Target, a peptidase S24-like protein from Clostridia (possibly one domain of it): MRKEWTILDNNLYRNNKVFKGEKIVPIMKEILDKGGECKLVVTGNSMFPTLKNKESSVILTSLNKRKVKKGEIVFIQRDSGEYILHRVYKIIDNNKFIMNGDAQEWVEVVRFDQVIGVVKTILHNNNDDKDKEIYCDDSIYKLKILLWMKCRKFRRNIFKGYSLLKKIANLN

Starting design, an 84-residue minibinder: MLTLTIESFPPDDGGRRRYRFELEFDSPRPLSDEELRERAREAEDLVEKAFGSPVEETLVKLGERDPRTGRFRYLVRLEVWDDE

Co-folded model of the target and the binder:
Amino acid sequence: MRKEWTILDNNLYRNNKVFKGEKIVPIMKEILDKGGECKLVVTGNSMFPTLKNKESSVILTSLNKRKVKKGEIVFIQRDSGEYILHRVYKIIDNNKFIMNGDAQEWVEVVRFDQVIGVVKTILHNNNDDKDKEIYCDDSIYKLKILLWMKCRKFRRNIFKGYSLLKKIANLN
Amino acid sequence: MLTLTIESFPPDDGGRRRYRFELEFDSPRPLSDEELRERAREAEDLVEKAFGSPVEETLVKLGERDPRTGRFRYLVRLEVWDDE
């Protein structure tokens, strides 16, 4: 039976929250290998405040176009099979690097061959307007990320201080 | 430029989950009907191979010239269901 092609005329929004990585990642790899890009909705809180659960999306590019370097966000498969978006914290050697979630104080050693793609653009949902775009090449973004990385061991205290300041502001 | 967007939807009453793949691309010239069919077929083959299930719907948005760049933009949308 011949499939029919129809002109699309709707603006569909979607709140996709679940991925089957074992089926989806091979498709993503094919697109990335062709020089394309992949857009993913962020789930989970490990990259807070940089990426916000179900409010942020990322645009991934291939390792041929964007190198895995300190400060980059990578889409990676752990040896457990889990897929995750984390930041490159420190390069160890040609085979391995340390990654860290922006909301976490601990680190994890991973291999370069586990990397599926590198984030080039962050998109934040805006209910009334076009999504806010943050380019990972932006100098102000890079400076903020460098500072955030230096504060890794104090993140819990930083989050506590932020929560307290919001409570004080609300009393006035 | 070739951009893939992936969406998943809540399972239906039978526990099947629907996935939507959108491939956006552009061309310096309008693509013929045959060229569009080939692009859609390639996308279908890619998704069907990965899912092990047939693509149940394919939609093509006909290209419009972007007045900023002069390039023609196209979208291929594919729908596939996955049995849990």

The site comprised a target helix bearing Ile24, Ile27, Met28 and Ile31, and a neighboring strand from Glu37 to Lys39. The binder's first strand paired with that strand through backbone hydrogen bonds, while its sheet and helix presented side chains to the target helix. All structures and binding effects described here were computed, not measured. Each step altered the parent, meaning the best design up to then.

## Step 1: Glu7 and Arg20

The binder received serine in place of Glu7 and lysine in place of Arg20, strand residues without steady target contacts. Predicted affinity was maintained, and the parent stayed. Neither new side chain engaged the target, although the pose shifted and binder Leu23 left target Ile31.

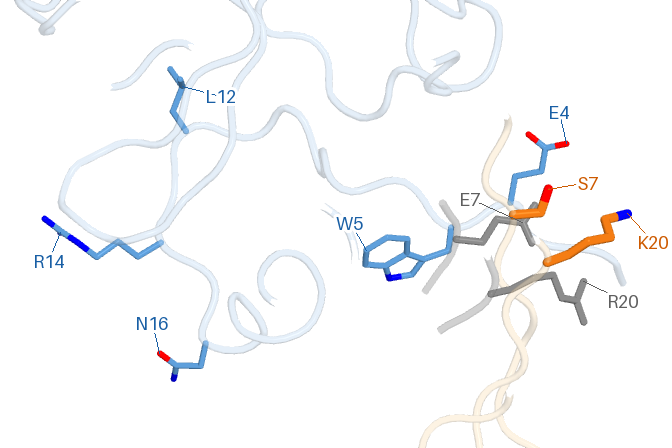
Serine at 7 and lysine at 20 near target Glu4, Trp5, Leu12, Arg14 and Asn16, with old side chains gray, new ones orange and target residues blue. These views use one predicted model apiece and draw its polar contacts as dashes; only those that persist from model to model count as bonds in the text.

## Step 2: Phe51

Glutamine was put in place of Phe51, a helix residue lying against target Lys23, Ile24 and Ile27. The swap appeared to compromise modelled binding. No reliable pose emerged; a polar amide was probably a poor substitute for a nonpolar ring on this hydrophobic surface.

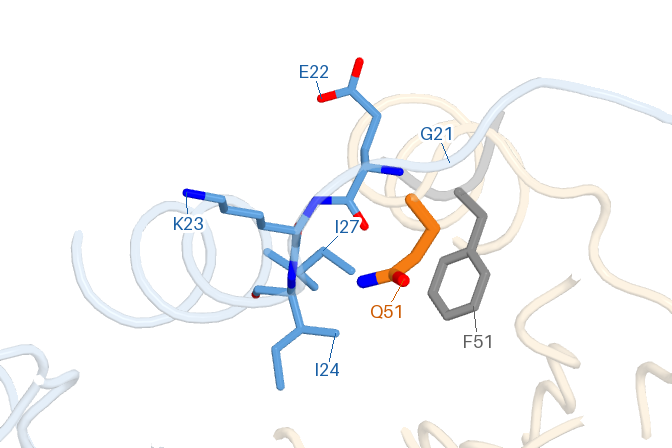
Glutamine at 51 with target Lys23, Ile24 and Ile27.

## Step 3: Ile6 and Ser8

The first strand took tryptophan in place of Ile6, which touched target Ile24 and Met28, and threonine in place of Ser8, which hydrogen-bonded to the backbone of target Val18. The variant showed a predicted gain and became the parent. In a shifted pose, Trp6 lay against target Phe19 and Ile24, while Thr8 held no steady contact. The broad indole plausibly suited these nonpolar neighbors, but neither swap was tested alone.

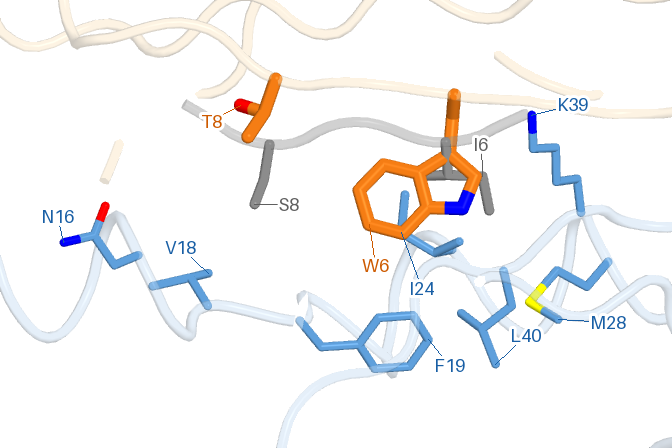
Tryptophan at 6 and threonine at 8 with target Val18, Phe19, Ile24 and Met28.

## Step 4: Leu46

Tyrosine went in place of Leu46, which reached from the binder's helix to target Ile27, Glu30 and Ile31. This reduced predicted binding. Tyr46 kept Glu30 and Ile31 and hydrogen-bonded to target Lys34, which also formed a salt bridge with binder Glu42. Contact with Ile27 vanished, however, and the added polar bonds apparently could not replace leucine's fit.

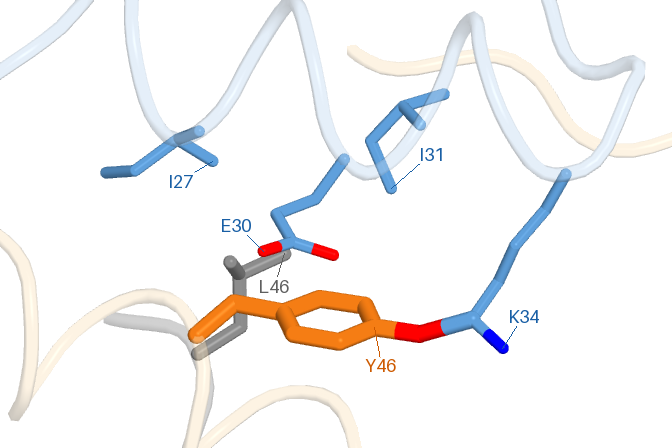
Tyrosine at 46 with target Ile27, Glu30, Ile31 and Lys34.

## Step 5: Leu4 and Leu46

Tyrosine in place of Leu4 accompanied histidine in place of Leu46. The first leucine sat among target Ile27, Met28, Ile31 and Cys38, and the second shared Ile27 and Ile31. The computed verdict was far worse, with no dependable pose. Either ring may have fitted badly where a leucine had nestled.

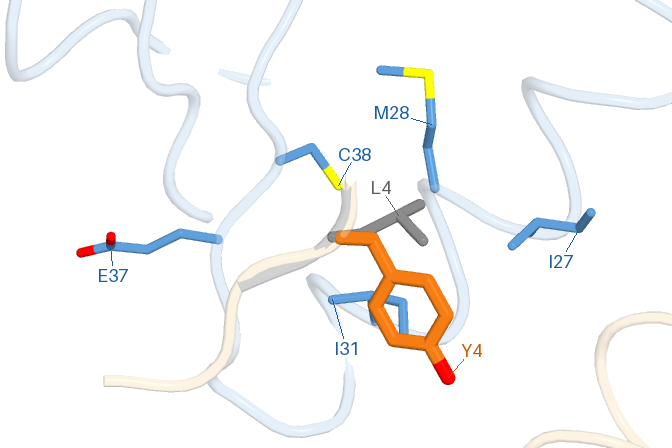
Tyrosine at 4, laid onto the parent's pose, with target Ile27, Met28, Ile31 and Cys38.

## Step 6: Leu46

Alanine in place of Leu46 shortened the side chain touching target Ile27, Glu30 and Ile31. Predicted affinity decreased sharply. Ala46 only grazed Ile27 and Glu30 in a shifted pose, suggesting that leucine's nonpolar bulk had been needed to span the gap between the helices.

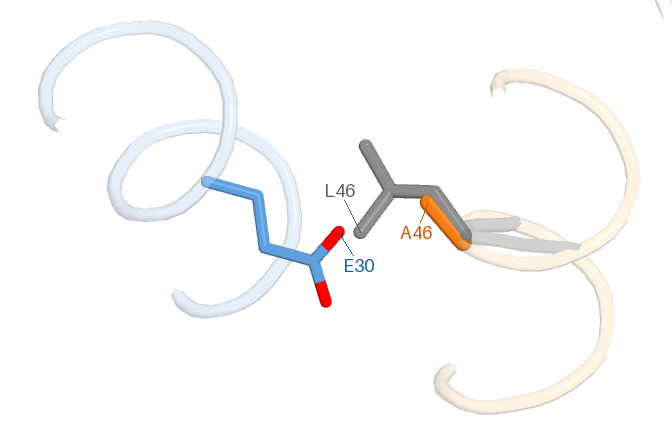
Alanine at 46 with target Glu30, the parent laid onto the new pose.

## Step 7: Phe51 and Glu84

The binder took tyrosine in place of Phe51, now against target Lys23 and Ile27, and lysine in place of terminal Glu84, which had no steady partner in this parent. Modelled binding appeared severely compromised. Tyr51 kept both neighbors and Lys84 found none, but the pose moved, and binder Met1, Tyr19 and Asp82 each lost a contact. The added hydroxyl, or a positive charge near target Lys20 and Lys23, might have been responsible.

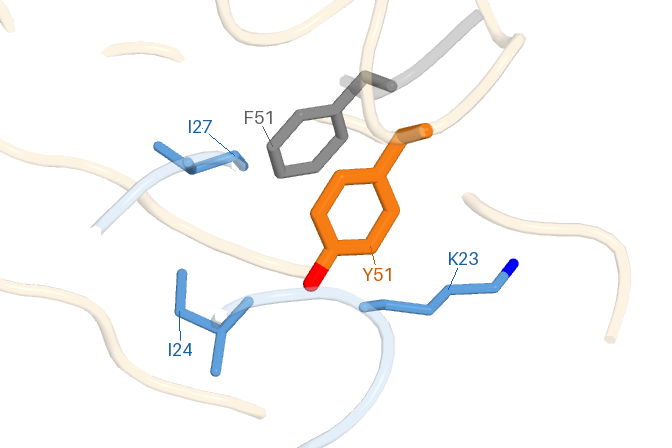
Tyrosine at 51 with target Lys23, Ile24 and Ile27.

## Step 8: Phe21 and Phe51

Tryptophan in place of Phe21, a sheet residue touching target Ile24 and Ile27, was combined with tyrosine in place of Phe51, which touched Lys23 and Ile27. The result was a large predicted loss, and the binder could not be placed reliably. Enlarging both rings may have crowded Ile27. Tyr51 was common to this step and the previous one, though never isolated.

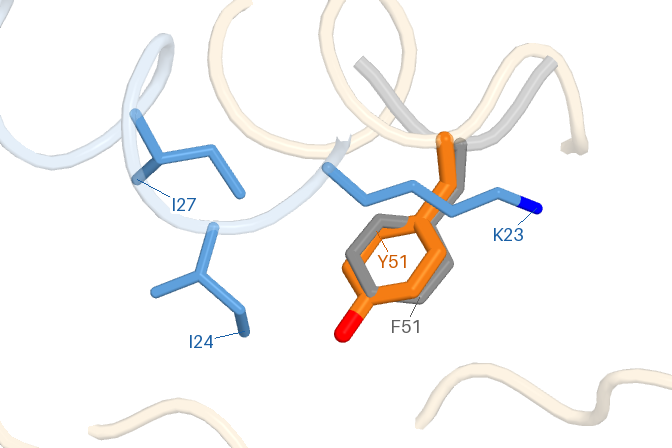
Tyrosine at 51, laid onto the parent's pose, with target Lys23, Ile24 and Ile27.

## Step 9: Leu46 and Glu84

Lysine went in place of Leu46, the partner of target Ile27, Glu30 and Ile31, and tryptophan in place of the unengaged Glu84. Together they greatly reduced predicted binding and left the pose uncertain. A charge beside two isoleucines was a likely liability, although the tryptophan's share remained unknown.

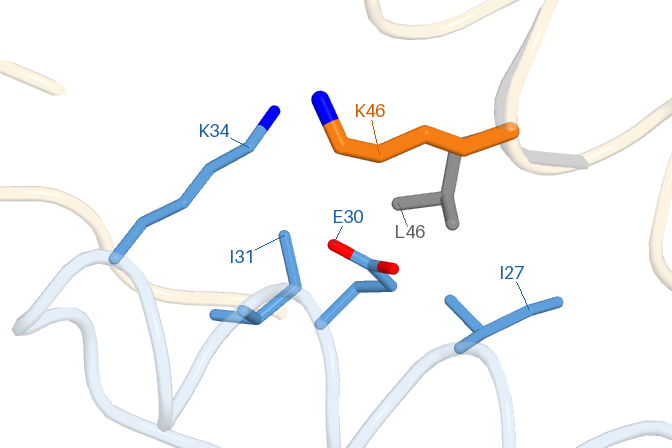
Lysine at 46, laid onto the parent's pose, with target Ile27, Glu30, Ile31 and Lys34.

## Step 10: Leu2 and Leu4

The first strand took glutamate in place of Leu2, which touched target Ile31, and isoleucine in place of Leu4, which touched Ile27, Met28, Ile31 and Cys38. The prediction was worse. Backbone pairing survived, but Ile4 lost Ile27 and Met28, and both Glu2 and binder Leu23 were out of contact with Ile31. Thinner hydrophobic packing was the probable cause, with either swap possibly contributing.

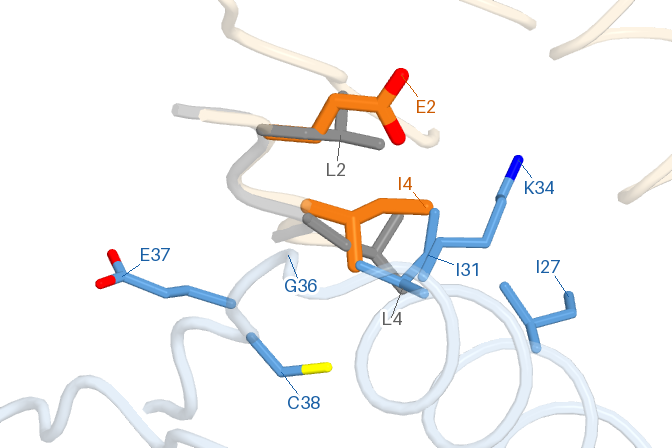
Glutamate at 2 and isoleucine at 4 with target Ile27, Ile31, Glu37 and Cys38, the parent laid onto the new pose.

## Step 11: Thr3

Arginine was put in place of Thr3, a strand residue that only brushed target Glu37. Predicted affinity increased, and this variant became the parent. Arg3 lay along target Glu37 and Ile59 and formed a salt bridge with the glutamate, so its length and charge probably both helped. As the pose adjusted, binder Asp82 paired with target Lys20, and binder Leu2 reached target Gly36 while binder Met1 disengaged.

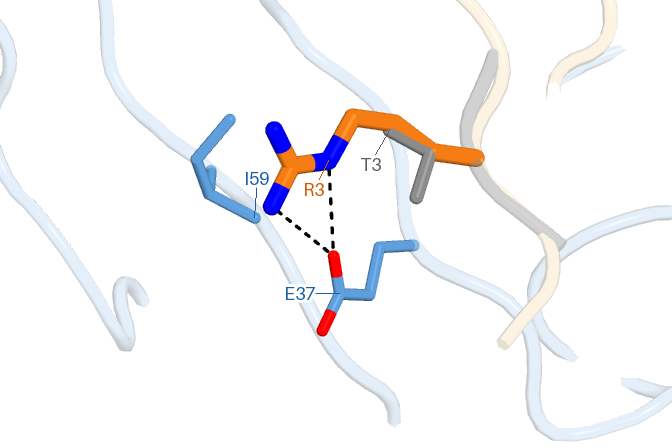
Arginine at 3 with target Glu37 and Ile59, the parent laid onto the new pose.

## Step 12: Asp12 and Lys49

The binder received asparagine in place of Asp12, in a loop, and arginine in place of Lys49, on the helix; neither had a steady partner. The pair appeared neutral in the model and was not kept. Arg49 formed a salt bridge with target Glu30, perhaps too exposed to water to count for much, while Asn12 stayed free.

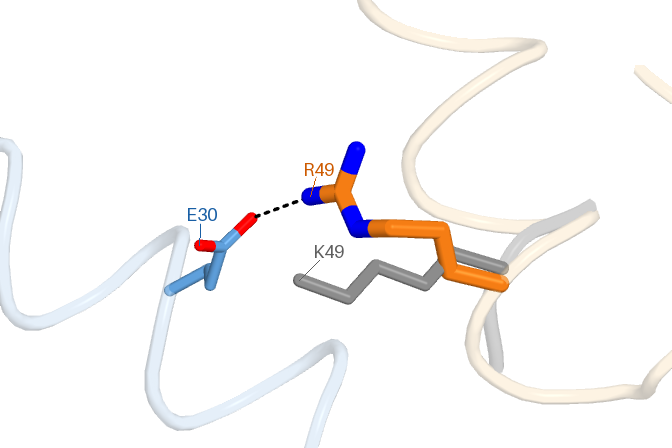
Arginine at 49 with target Glu30.

## Step 13: Val55

Isoleucine went in place of Val55, a loop residue clear of the target. Predicted affinity stayed level, and the parent was retained. Ile55 made no steady contact either, so its extra carbon presumably had nothing to offer.

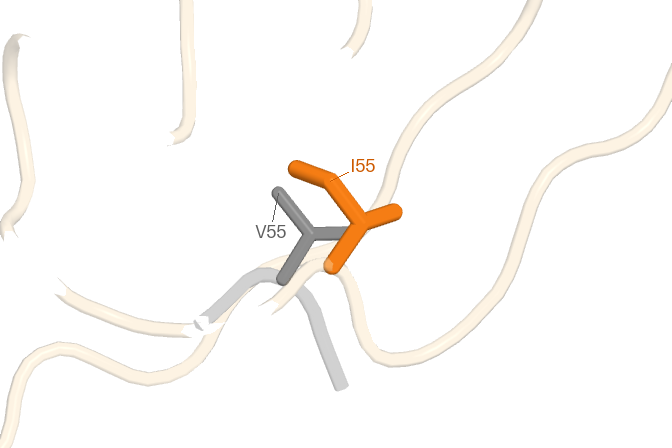
Isoleucine at 55, with no target residue close enough to draw.

## Step 14: Thr8 and Leu59

Glutamate in place of Thr8, which skimmed target Val18, came with histidine in place of Leu59, a strand residue without a steady partner. Computed binding was essentially unaltered, and neither swap was kept. Glu8 just grazed target Val18 and Lys20 and His59 stayed unengaged, suggesting that both positions were peripheral.

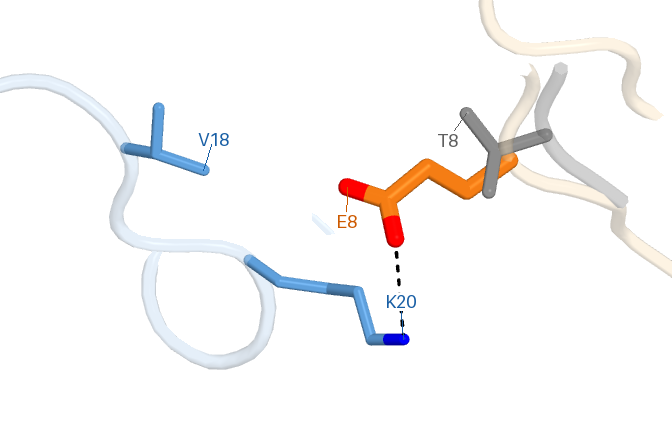
Glutamate at 8 with target Val18 and Lys20, the parent laid onto the new pose.

## Step 15: Ala50

Lysine was put in place of Ala50, a helix residue resting on target Ile27. The forecast was worse. Lys50 touched target Pro26, Ile27 and Glu30 and formed a salt bridge with Glu30, but binder Leu46 lost Ile27. As in step 4, a polar bond seemed a poor trade for that hydrophobic contact.

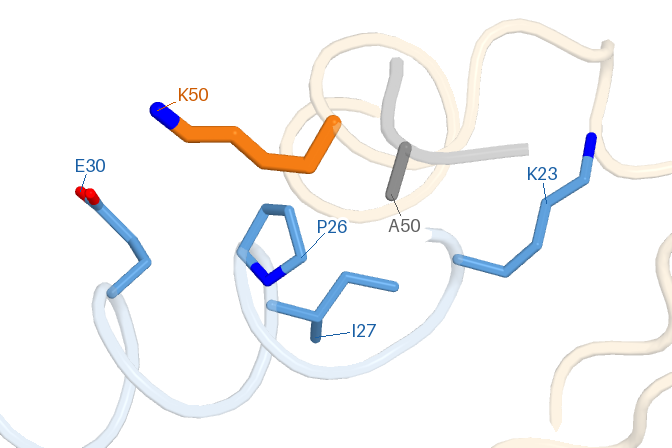
Lysine at 50 with target Lys23, Pro26, Ile27 and Glu30.

## Step 16: Leu4

Lysine went in place of Leu4, amid target Ile27, Met28, Ile31 and Cys38. Predicted affinity fell steeply, and no trustworthy pose was found. The swap probably cost leucine's close fit and demanded burial of a charge among nonpolar groups.

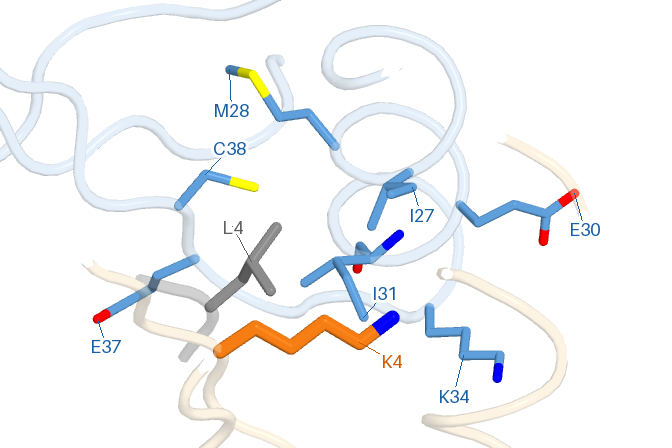
Lysine at 4, laid onto the parent's pose, with target Ile27, Met28, Ile31 and Cys38.

## Step 17: Arg16

Glutamate in place of Arg16 reversed the charge of a loop residue with no steady target contact. The swap appeared neutral for modelled binding and was not adopted. Glu16 was equally unengaged, probably too distant for its charge to matter.

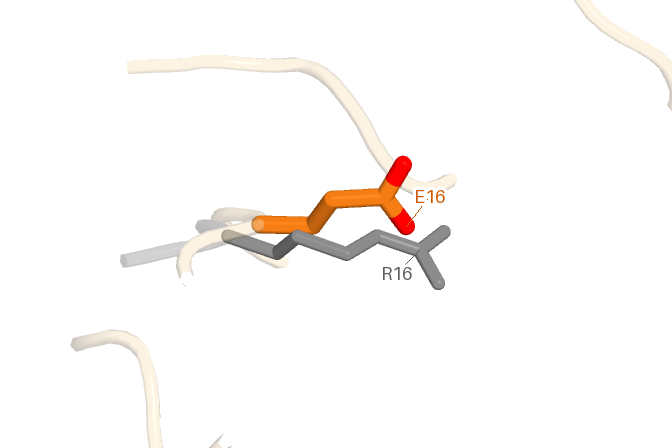
Glutamate at 16, with no target residue close enough to draw.

## The design and its target

The best design came from step 11 and carried Arg3, Trp6 and Thr8. It was predicted to bind far better than the start, with a confidently modelled interface.

Final sequence: MLRLTWETFPPDDGGRRRYRFELEFDSPRPLSDEELRERAREAEDLVEKAFGSPVEETLVKLGERDPRTGRFRYLVRLEVWDDE

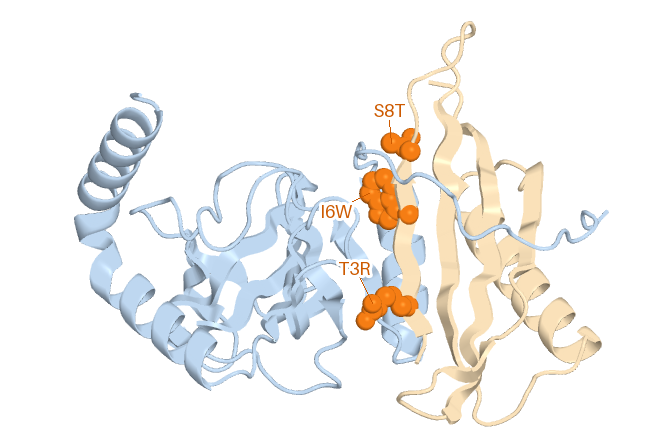
The final complex, target pale blue and binder pale orange, with side chains that differ from the start as orange spheres.

The predictions favored a binder strand paired with target Glu37 and Lys39, beside closely fitted nonpolar side chains covering target Ile24, Ile27, Met28 and Ile31. Leucine suited binder positions 4 and 46, phenylalanine 51 and a small residue 50; Leu2 and Phe21 also belonged to this surface, though each was varied only in a pair. At the edges, the models favored arginine at 3 against target Glu37 and, together with Thr8, tryptophan at 6 against target Phe19 and Ile24.

They disfavored charged or polar groups in the hydrophobic center, shrinking Leu46, and enlarging side chains around target Ile27. New salt bridges to target Glu30 came with no predicted benefit, and swaps in the binder's distant loops made little difference.